# A helical minibinder against a Sphingomonadales NYN domain

The target, an NYN domain-containing protein from Sphingomonadales (possibly one domain of it): MAVDAPGMATNDMTPTRNVALLIDADNASAATLDPVLTVLAELGTVNVRRVYGNWSKPALNSWRDMTVKHGIEPQQQFDLTKGKNATDMKMTIDAMDLLFRGKVEAFGIMSSDSDFMPLAMRIRQEGIPVYGFGTSRAPEAFRRACTRFIDVNAISLPVEEDAAPVPAPAAVPP

The starting binder: MSERVRRKLVRDVRLFVEVFSRRPGFDPDDEEDIREVFDELKELARKHPEYRGITDETIMEELRKVLEEFKERRRQ

Predicted complex (target, then binder):
Amino acid sequence: MAVDAPGMATNDMTPTRNVALLIDADNASAATLDPVLTVLAELGTVNVRRVYGNWSKPALNSWRDMTVKHGIEPQQQFDLTKGKNATDMKMTIDAMDLLFRGKVEAFGIMSSDSDFMPLAMRIRQEGIPVYGFGTSRAPEAFRRACTRFIDVNAISLPVEEDAAPVPAPAAVPP
Amino acid sequence: MSERVRRKLVRDVRLFVEVFSRRPGFDPDDEEDIREVFDELKELARKHPEYRGITDETIMEELRKVLEEFKERRRQ
Repeated sequence: MAVDAPGMATNDMTPTRNVALLIDADNASAATLDPVLTVLAELGTVNVRRVYGNWSKPALNSWRDMTVKHGIEPQQQFDLTKGKNATDMKMTIDAMDLLFRGKVEAFGIMSSDSDFMPLAMRIRQEGIPVYGFGTSRAPEAFRRACTRFIDVNAISLPVEEDAAPVPAPAAVPP
Repeated sequence: MSERVRRKLVRDVRLFVEVFSRRPGFDPDDEEDIREVFDELKELARKHPEYRGITDETIMEELRKVLEEFKERRRQ
């Protein structure tokens, strides 16, 4: 009865936190998305799912299948002739729009190589938690700026398969 | 504009300067670079109710203050 209130206070037992996941496709592996979504499901419902990249690049083809599978909105980045790193600019702009609309209650930022420390700090200044997902290549400043930073290799590896079934976890988000 | 809103605006301006400044060749004295940041800040302010009534002149004023802070940090 994890879905029922302990004292039948169902209002307290069914809060659905609105979660936004923003994915830097150039610095994130599509293979790790399922575990990332599983972790975020413990927080609430991931209602905004956006992946950013220059989709003319063949290297991003693995993300195309995942966008269909998981209902992810691909976001095309402009390649500025003198400014090459358009992804963190577009993600920052979109995150601020989401933040100020007031509907998002937690952010996931999935990137291993771009420095999103300033964005993470700004979101947290509004009292909104930031969950970072990436590898050890993610800049330390970004990792420290997150409310939590989760190593995607740790949640994608079969460590828990050696000991116990791992999937039950998102059963009771608080 | 209240002090709370002004502080939020300054935080947003600082965020955008930090993000744009990571582009290779960003120059805080280059008018086209400044305009790019300014245009995005104008769009942010136009779309969000917290910034209702903030003028373009106010946004540019705060942007220039933050750019001076940015240049001062780089000299040290």

The site was a mostly helical surface on which target M89, T92, I93, M96, F100, P118 and L119 formed a largely hydrophobic patch, bordered by target K84, D88, D97, D115, R122 and E126. The binder covered it with helix 1, helix 2 and the loop after each. Every structure and binding outcome described here was computed, not measured.

Each mutant was compared with the parent sequence, the best design up to that point. Substitutions are always in the binder, and target residues are labelled as such.

## Helix 1 and the loops

With R11Y and F20M, computed binding went down. Binder R11 had only grazed target R122 and Q125, whereas tyrosine packed against both and hydrogen-bonded to the backbone of target P118. However, M20 lost the phenylalanine's contact with target M89, and binder L15 lost target R122. These losses may have outweighed the gain.

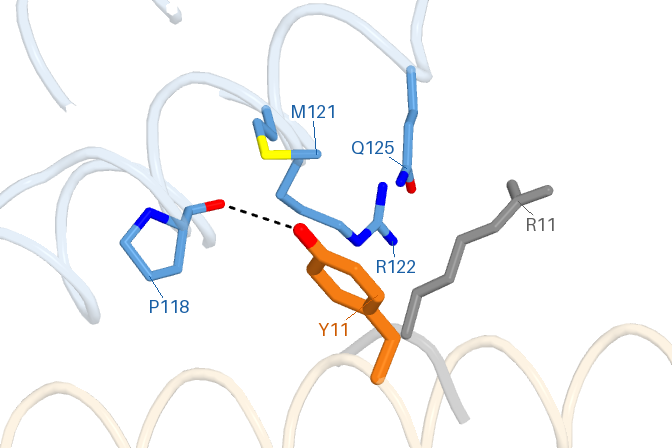
R11Y near target P118, R122 and Q125, with the old side chain gray, the new one orange and target residues blue. In every panel, a dashed line is a polar contact in that particular model; the text follows the consensus of the predictions, so the two can differ.

H48Q with E50F was disfavored by the calculation, which could not place the mutant reliably. In the loop after helix 2, H48 had rested on target D97 and F100, while E50 had brushed that same phenylalanine. Removing the histidine ring may have loosened this corner.

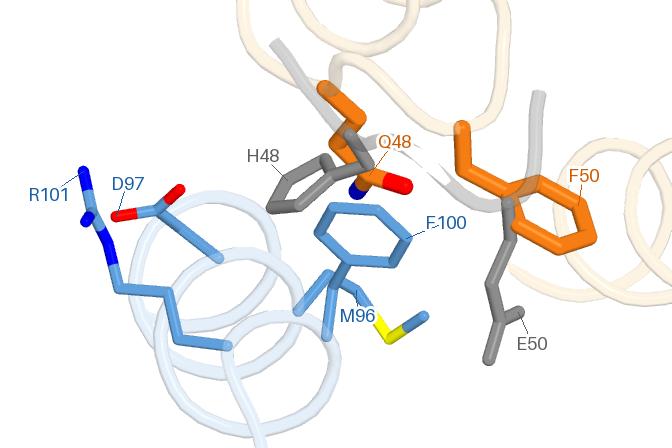
H48Q and E50F beside target D97 and F100.

Predicted affinity was far lower for R22M with E50R, and the binding position became uncertain. R22, at the end of helix 1, had hydrogen-bonded to the backbone of target D115. A methionine side chain cannot donate that bond, though the charge reversal at position 50 may also have contributed.

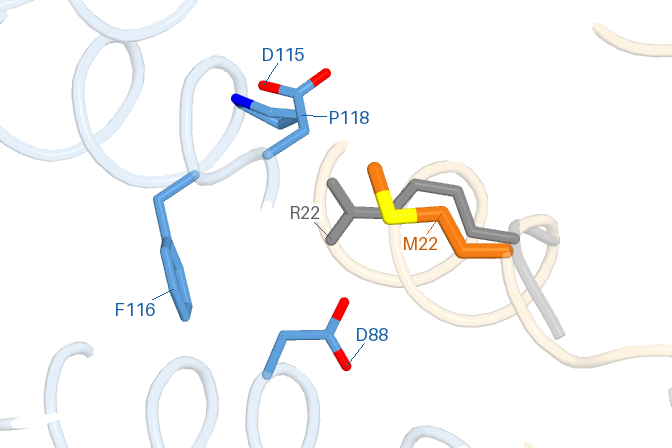
R22M overlaid on the parent's pose, near target D88 and D115.

The mutant carrying R11E and R23M was less likely to bind, by the model. Glutamate, like arginine, hardly reached target R122 and Q125. In the loop, M23 kept the contact with target M89 and exchanged target G83 for K84, which also gained a salt bridge from binder D33. These contacts did not explain the decline.

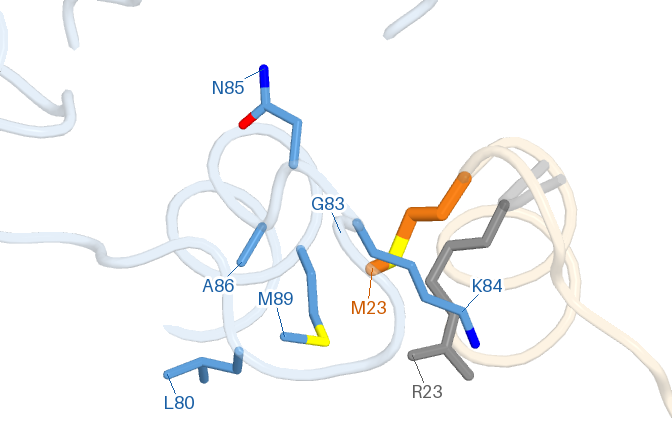
R23M among target G83, K84 and M89.

K8F with R22I was computed to be strongly unfavorable, leaving no dependable binding geometry. Hydrophobic side chains replaced two polar links on helix 1: the K8 salt bridge to target E126 and the R22 hydrogen bond to target D115. Either loss could have mattered.

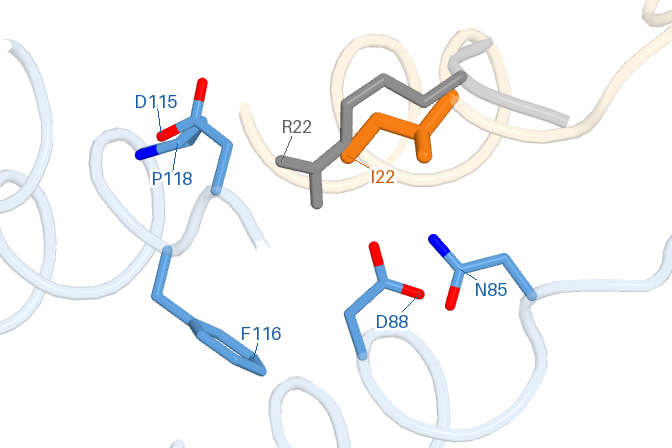
R22I superimposed on the parent's pose, beside target D88 and D115.

For K8H with D12N, computed binding fell, and the arrangement of the complex was again uncertain. K8 and D12 had formed salt bridges with target E126 and R122, respectively. Histidine is shorter than lysine and mostly uncharged, and asparagine is neutral, so both ion pairs were probably lost.

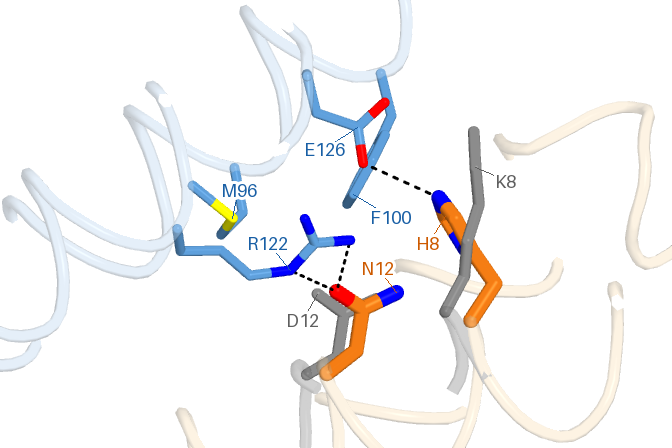
K8H and D12N near target R122 and E126.

## Helix 2 and the hydrophobic patch

D33W with L44F lowered predicted affinity. On helix 2, F44 covered target M96 and F100 as leucine had, while W33 gave up the aspartate's faint contact with target K82. Binder R11 now formed a salt bridge with target E126 but lay near the like charge of target R122. No single cause stood out.

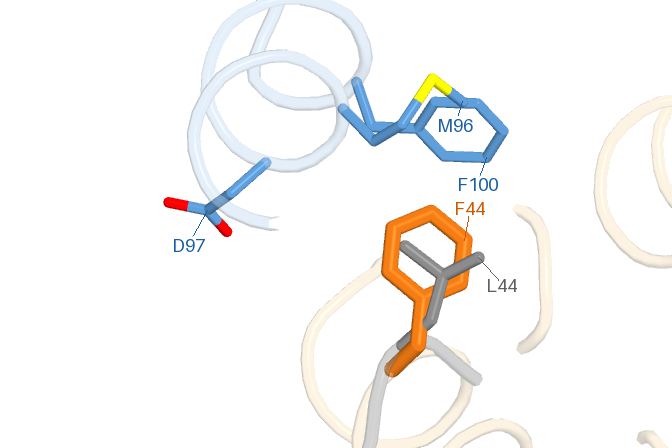
L44F against target M96 and F100.

The calculation strongly disfavored L15W with L44I and found no convincing placement. L15 had occupied the center of the interface, touching target T92, M96, P118, L119 and R122. Tryptophan was plausibly too large for that space, although isoleucine also altered the side chain facing target M96 and F100.

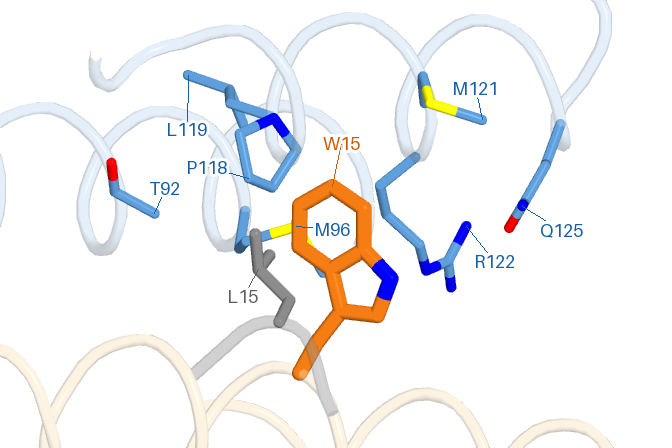
L15W surrounded by target T92, M96, P118, L119 and R122.

R23Y with D33G left computed binding about the same. Y23 retained target M89 but lost G83, and G33 made no lasting contact with the target. Neither original side chain seemed essential, and the parent sequence was kept.

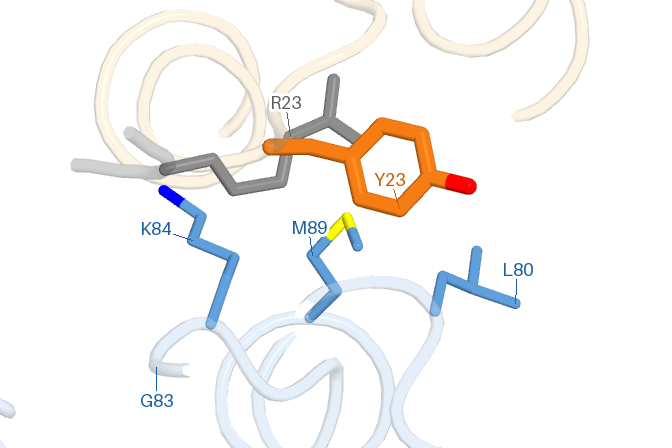
R23Y near target G83 and M89.

With E36S and L44T, the binder was less likely to bind, by the model. S36 just reached target K84, where glutamate had made no steady contact. The smaller, more polar T44 kept target F100 but lost M96, a loss that new links from binder R23 and D33 to target K84 apparently did not offset.

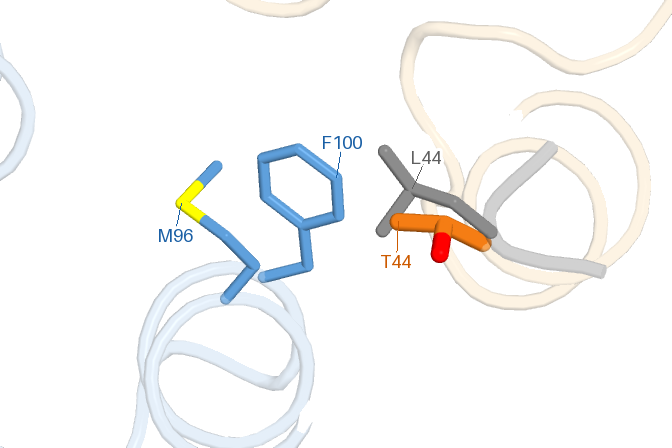
L44T opposite target M96 and F100.

## Around target R122 and F100

Predicted affinity was higher with R11L and D12N, and this mutant became the parent sequence. L11 packed against target R122 and Q125, which arginine had scarcely touched. N12 stayed on target F100 and replaced the salt bridge to target R122 with a hydrogen bond. Binder K8 and H48 gained packing on target E126 and R101, respectively. Leucine probably suited the aliphatic stems of its neighbors without placing a positive charge beside them, but neither substitution was tested alone.

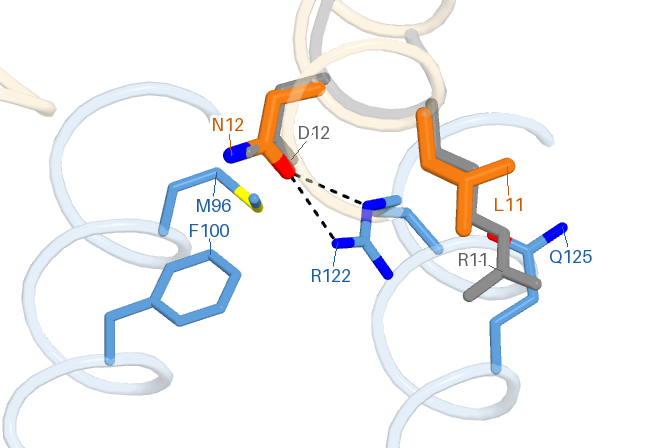
R11L and D12N beside target F100, R122 and Q125.

P24W with H48V sent computed binding sharply down, with no trustworthy model of the complex. H48 had hydrogen-bonded to target D97 and packed on target D97, F100 and R101; valine offers neither a ring nor a polar group. P24 had only skimmed target K82, but replacing it could have reshaped its loop.

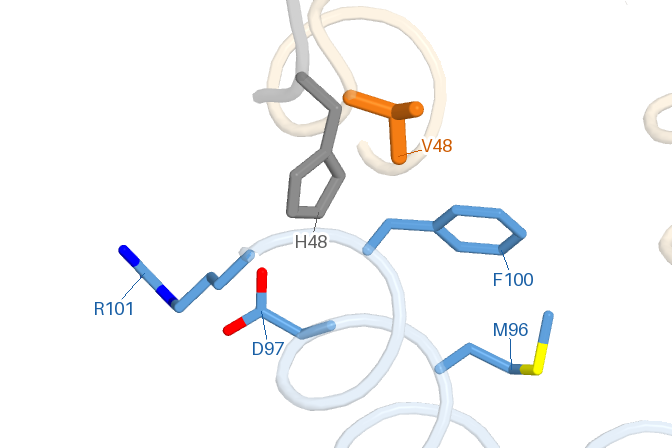
H48V laid onto the parent's pose, near target D97, F100 and R101.

L44F with Y51F was favored by the calculation and was carried forward in the new parent sequence. F44 still covered target M96 and F100, and F51, in the following loop, met target F100 as tyrosine had. Binder E50 gained packing on that ring, while binder F16 lost target M96 and R23 approached the like-charged target K84. A snugger aromatic cluster was a possible explanation. Since L44F had also appeared in a disfavored mutant, its value may have depended on the accompanying substitutions.

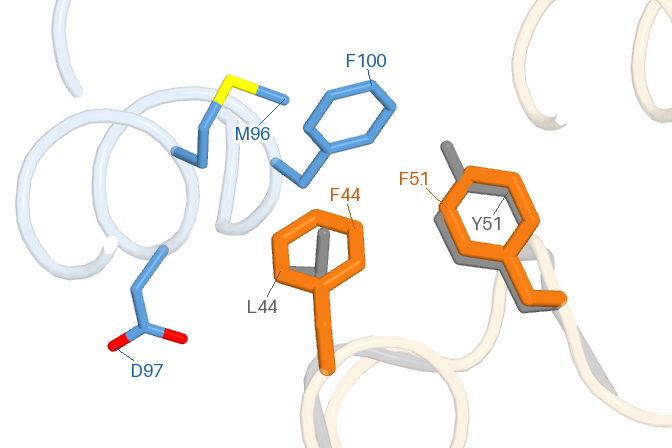
L44F and Y51F around target M96 and F100.

## The charged rim

K8R with R23Q made little difference to predicted affinity and was not retained. R8 preserved the packing on target F100 and the salt bridge to target E126, but brought its charge near target R122. Q23 removed the like-charge pairing with target K84, packed on target K84 and M89, and hydrogen-bonded to the backbone of target N85.

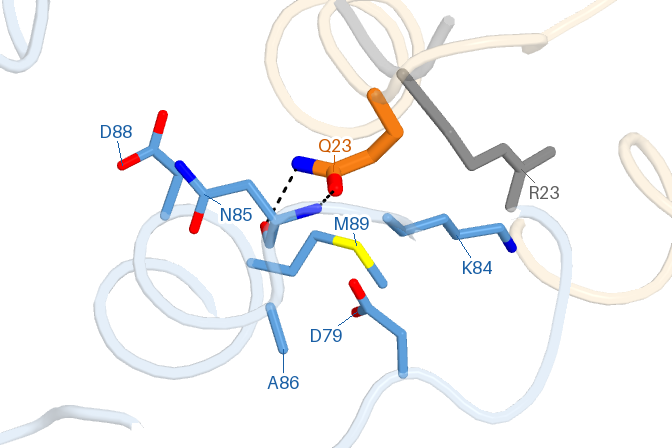
R23Q among target K84, N85 and M89.

R22K with E40L was computed to be unfavorable. In this parent, R22 both formed a salt bridge with target D88 and hydrogen-bonded to the backbone of target D115. Lysine made only a salt bridge to the latter residue. On helix 2, L40 added target M89 to the existing contact with target I93. Binder D30 and D33 gained salt bridges to target K82, but K8 and N12 lost some packing, suggesting a shift of the binder.

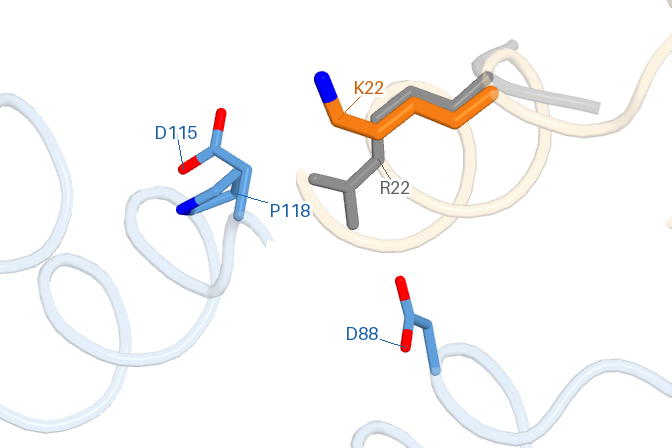
R22K near target D88 and D115.

Computed binding was essentially unchanged by K8R with R22K, so the parent sequence stood. R8 again paired with target E126, and K22 kept the backbone hydrogen bond to target D115 while losing the salt bridge to target D88. Lysine thus seemed tolerable here, which pointed tentatively to E40L as the liability in the preceding mutant.

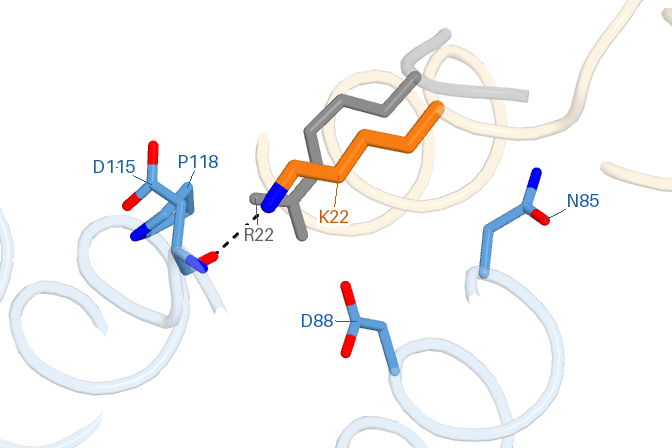
R22K beside target N85, D88 and D115.

The mutant with L11I and E40P was far less likely to bind, by the model, and its position could not be established. L11 had packed on target R122 and Q125, and E40 on target I93. Proline lacks the backbone NH a helix needs and probably distorted helix 2, so little could be inferred about isoleucine.

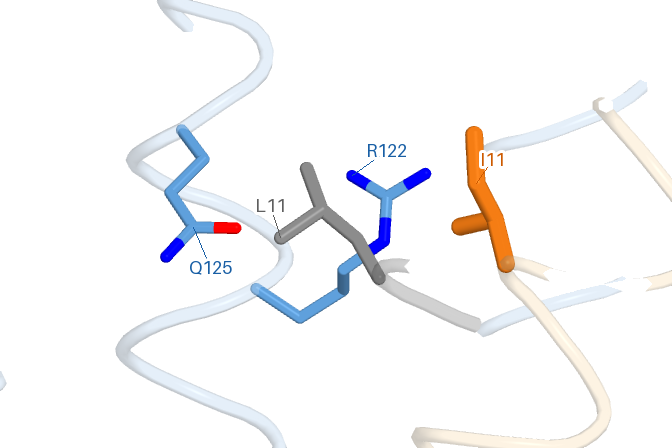
L11I next to target R122 and Q125.

K8R with D29S neither raised nor lowered predicted affinity appreciably and was not adopted. R8 once more held the salt bridge to target E126 while lying close to target R122. Loop position 29 had no steady target contact as either aspartate or serine.

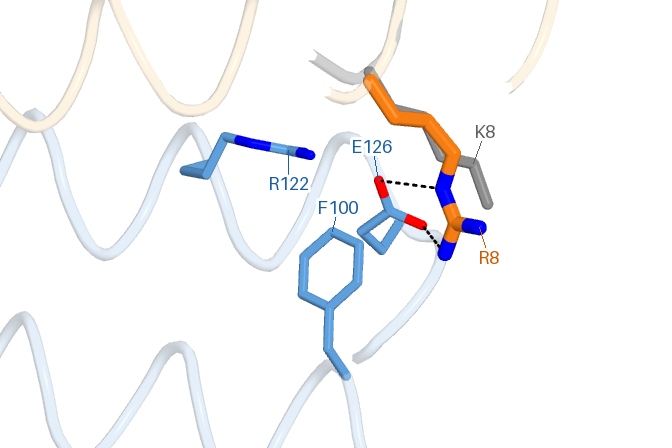
K8R among target F100, R122 and E126.

## What the target wanted from a binder

The best design carried R11L, D12N, L44F and Y51F. Its predicted affinity was far higher than that of the starting binder, and its interface was modelled with confidence.

Its sequence: MSERVRRKLVLNVRLFVEVFSRRPGFDPDDEEDIREVFDELKEFARKHPEFRGITDETIMEELRKVLEEFKERRRQ

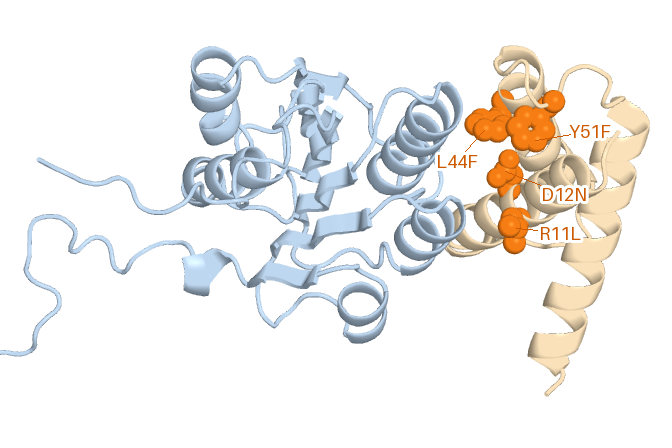
The final complex, with the target pale blue, the binder pale orange and the side chains that differ from the start as orange spheres.

The predictions favored a hydrophobic center, with binder L15 among target T92, M96, P118 and L119, and binder F16, V19 and F20 across target M89, T92 and I93. Around target F100, they favored the F44 and F51 pair, with H48 reaching target D97. Beside target R122, they favored hydrophobic L11 together with a neutral hydrogen-bonding N12.

At the rim, the calculations favored long, positively charged side chains: lysine or arginine at binder position 8 for target E126, and arginine or possibly lysine at 22 for target D115. Positions 23 and 29 appeared more permissive.

The disfavored mutants suggested avoiding a bulky ring at 15, a small polar residue at 44, loss of the histidine at 48, uncharged residues at 8 or 22, and proline within helix 2. Because the substitutions came in pairs, each of these preferences remained an inference.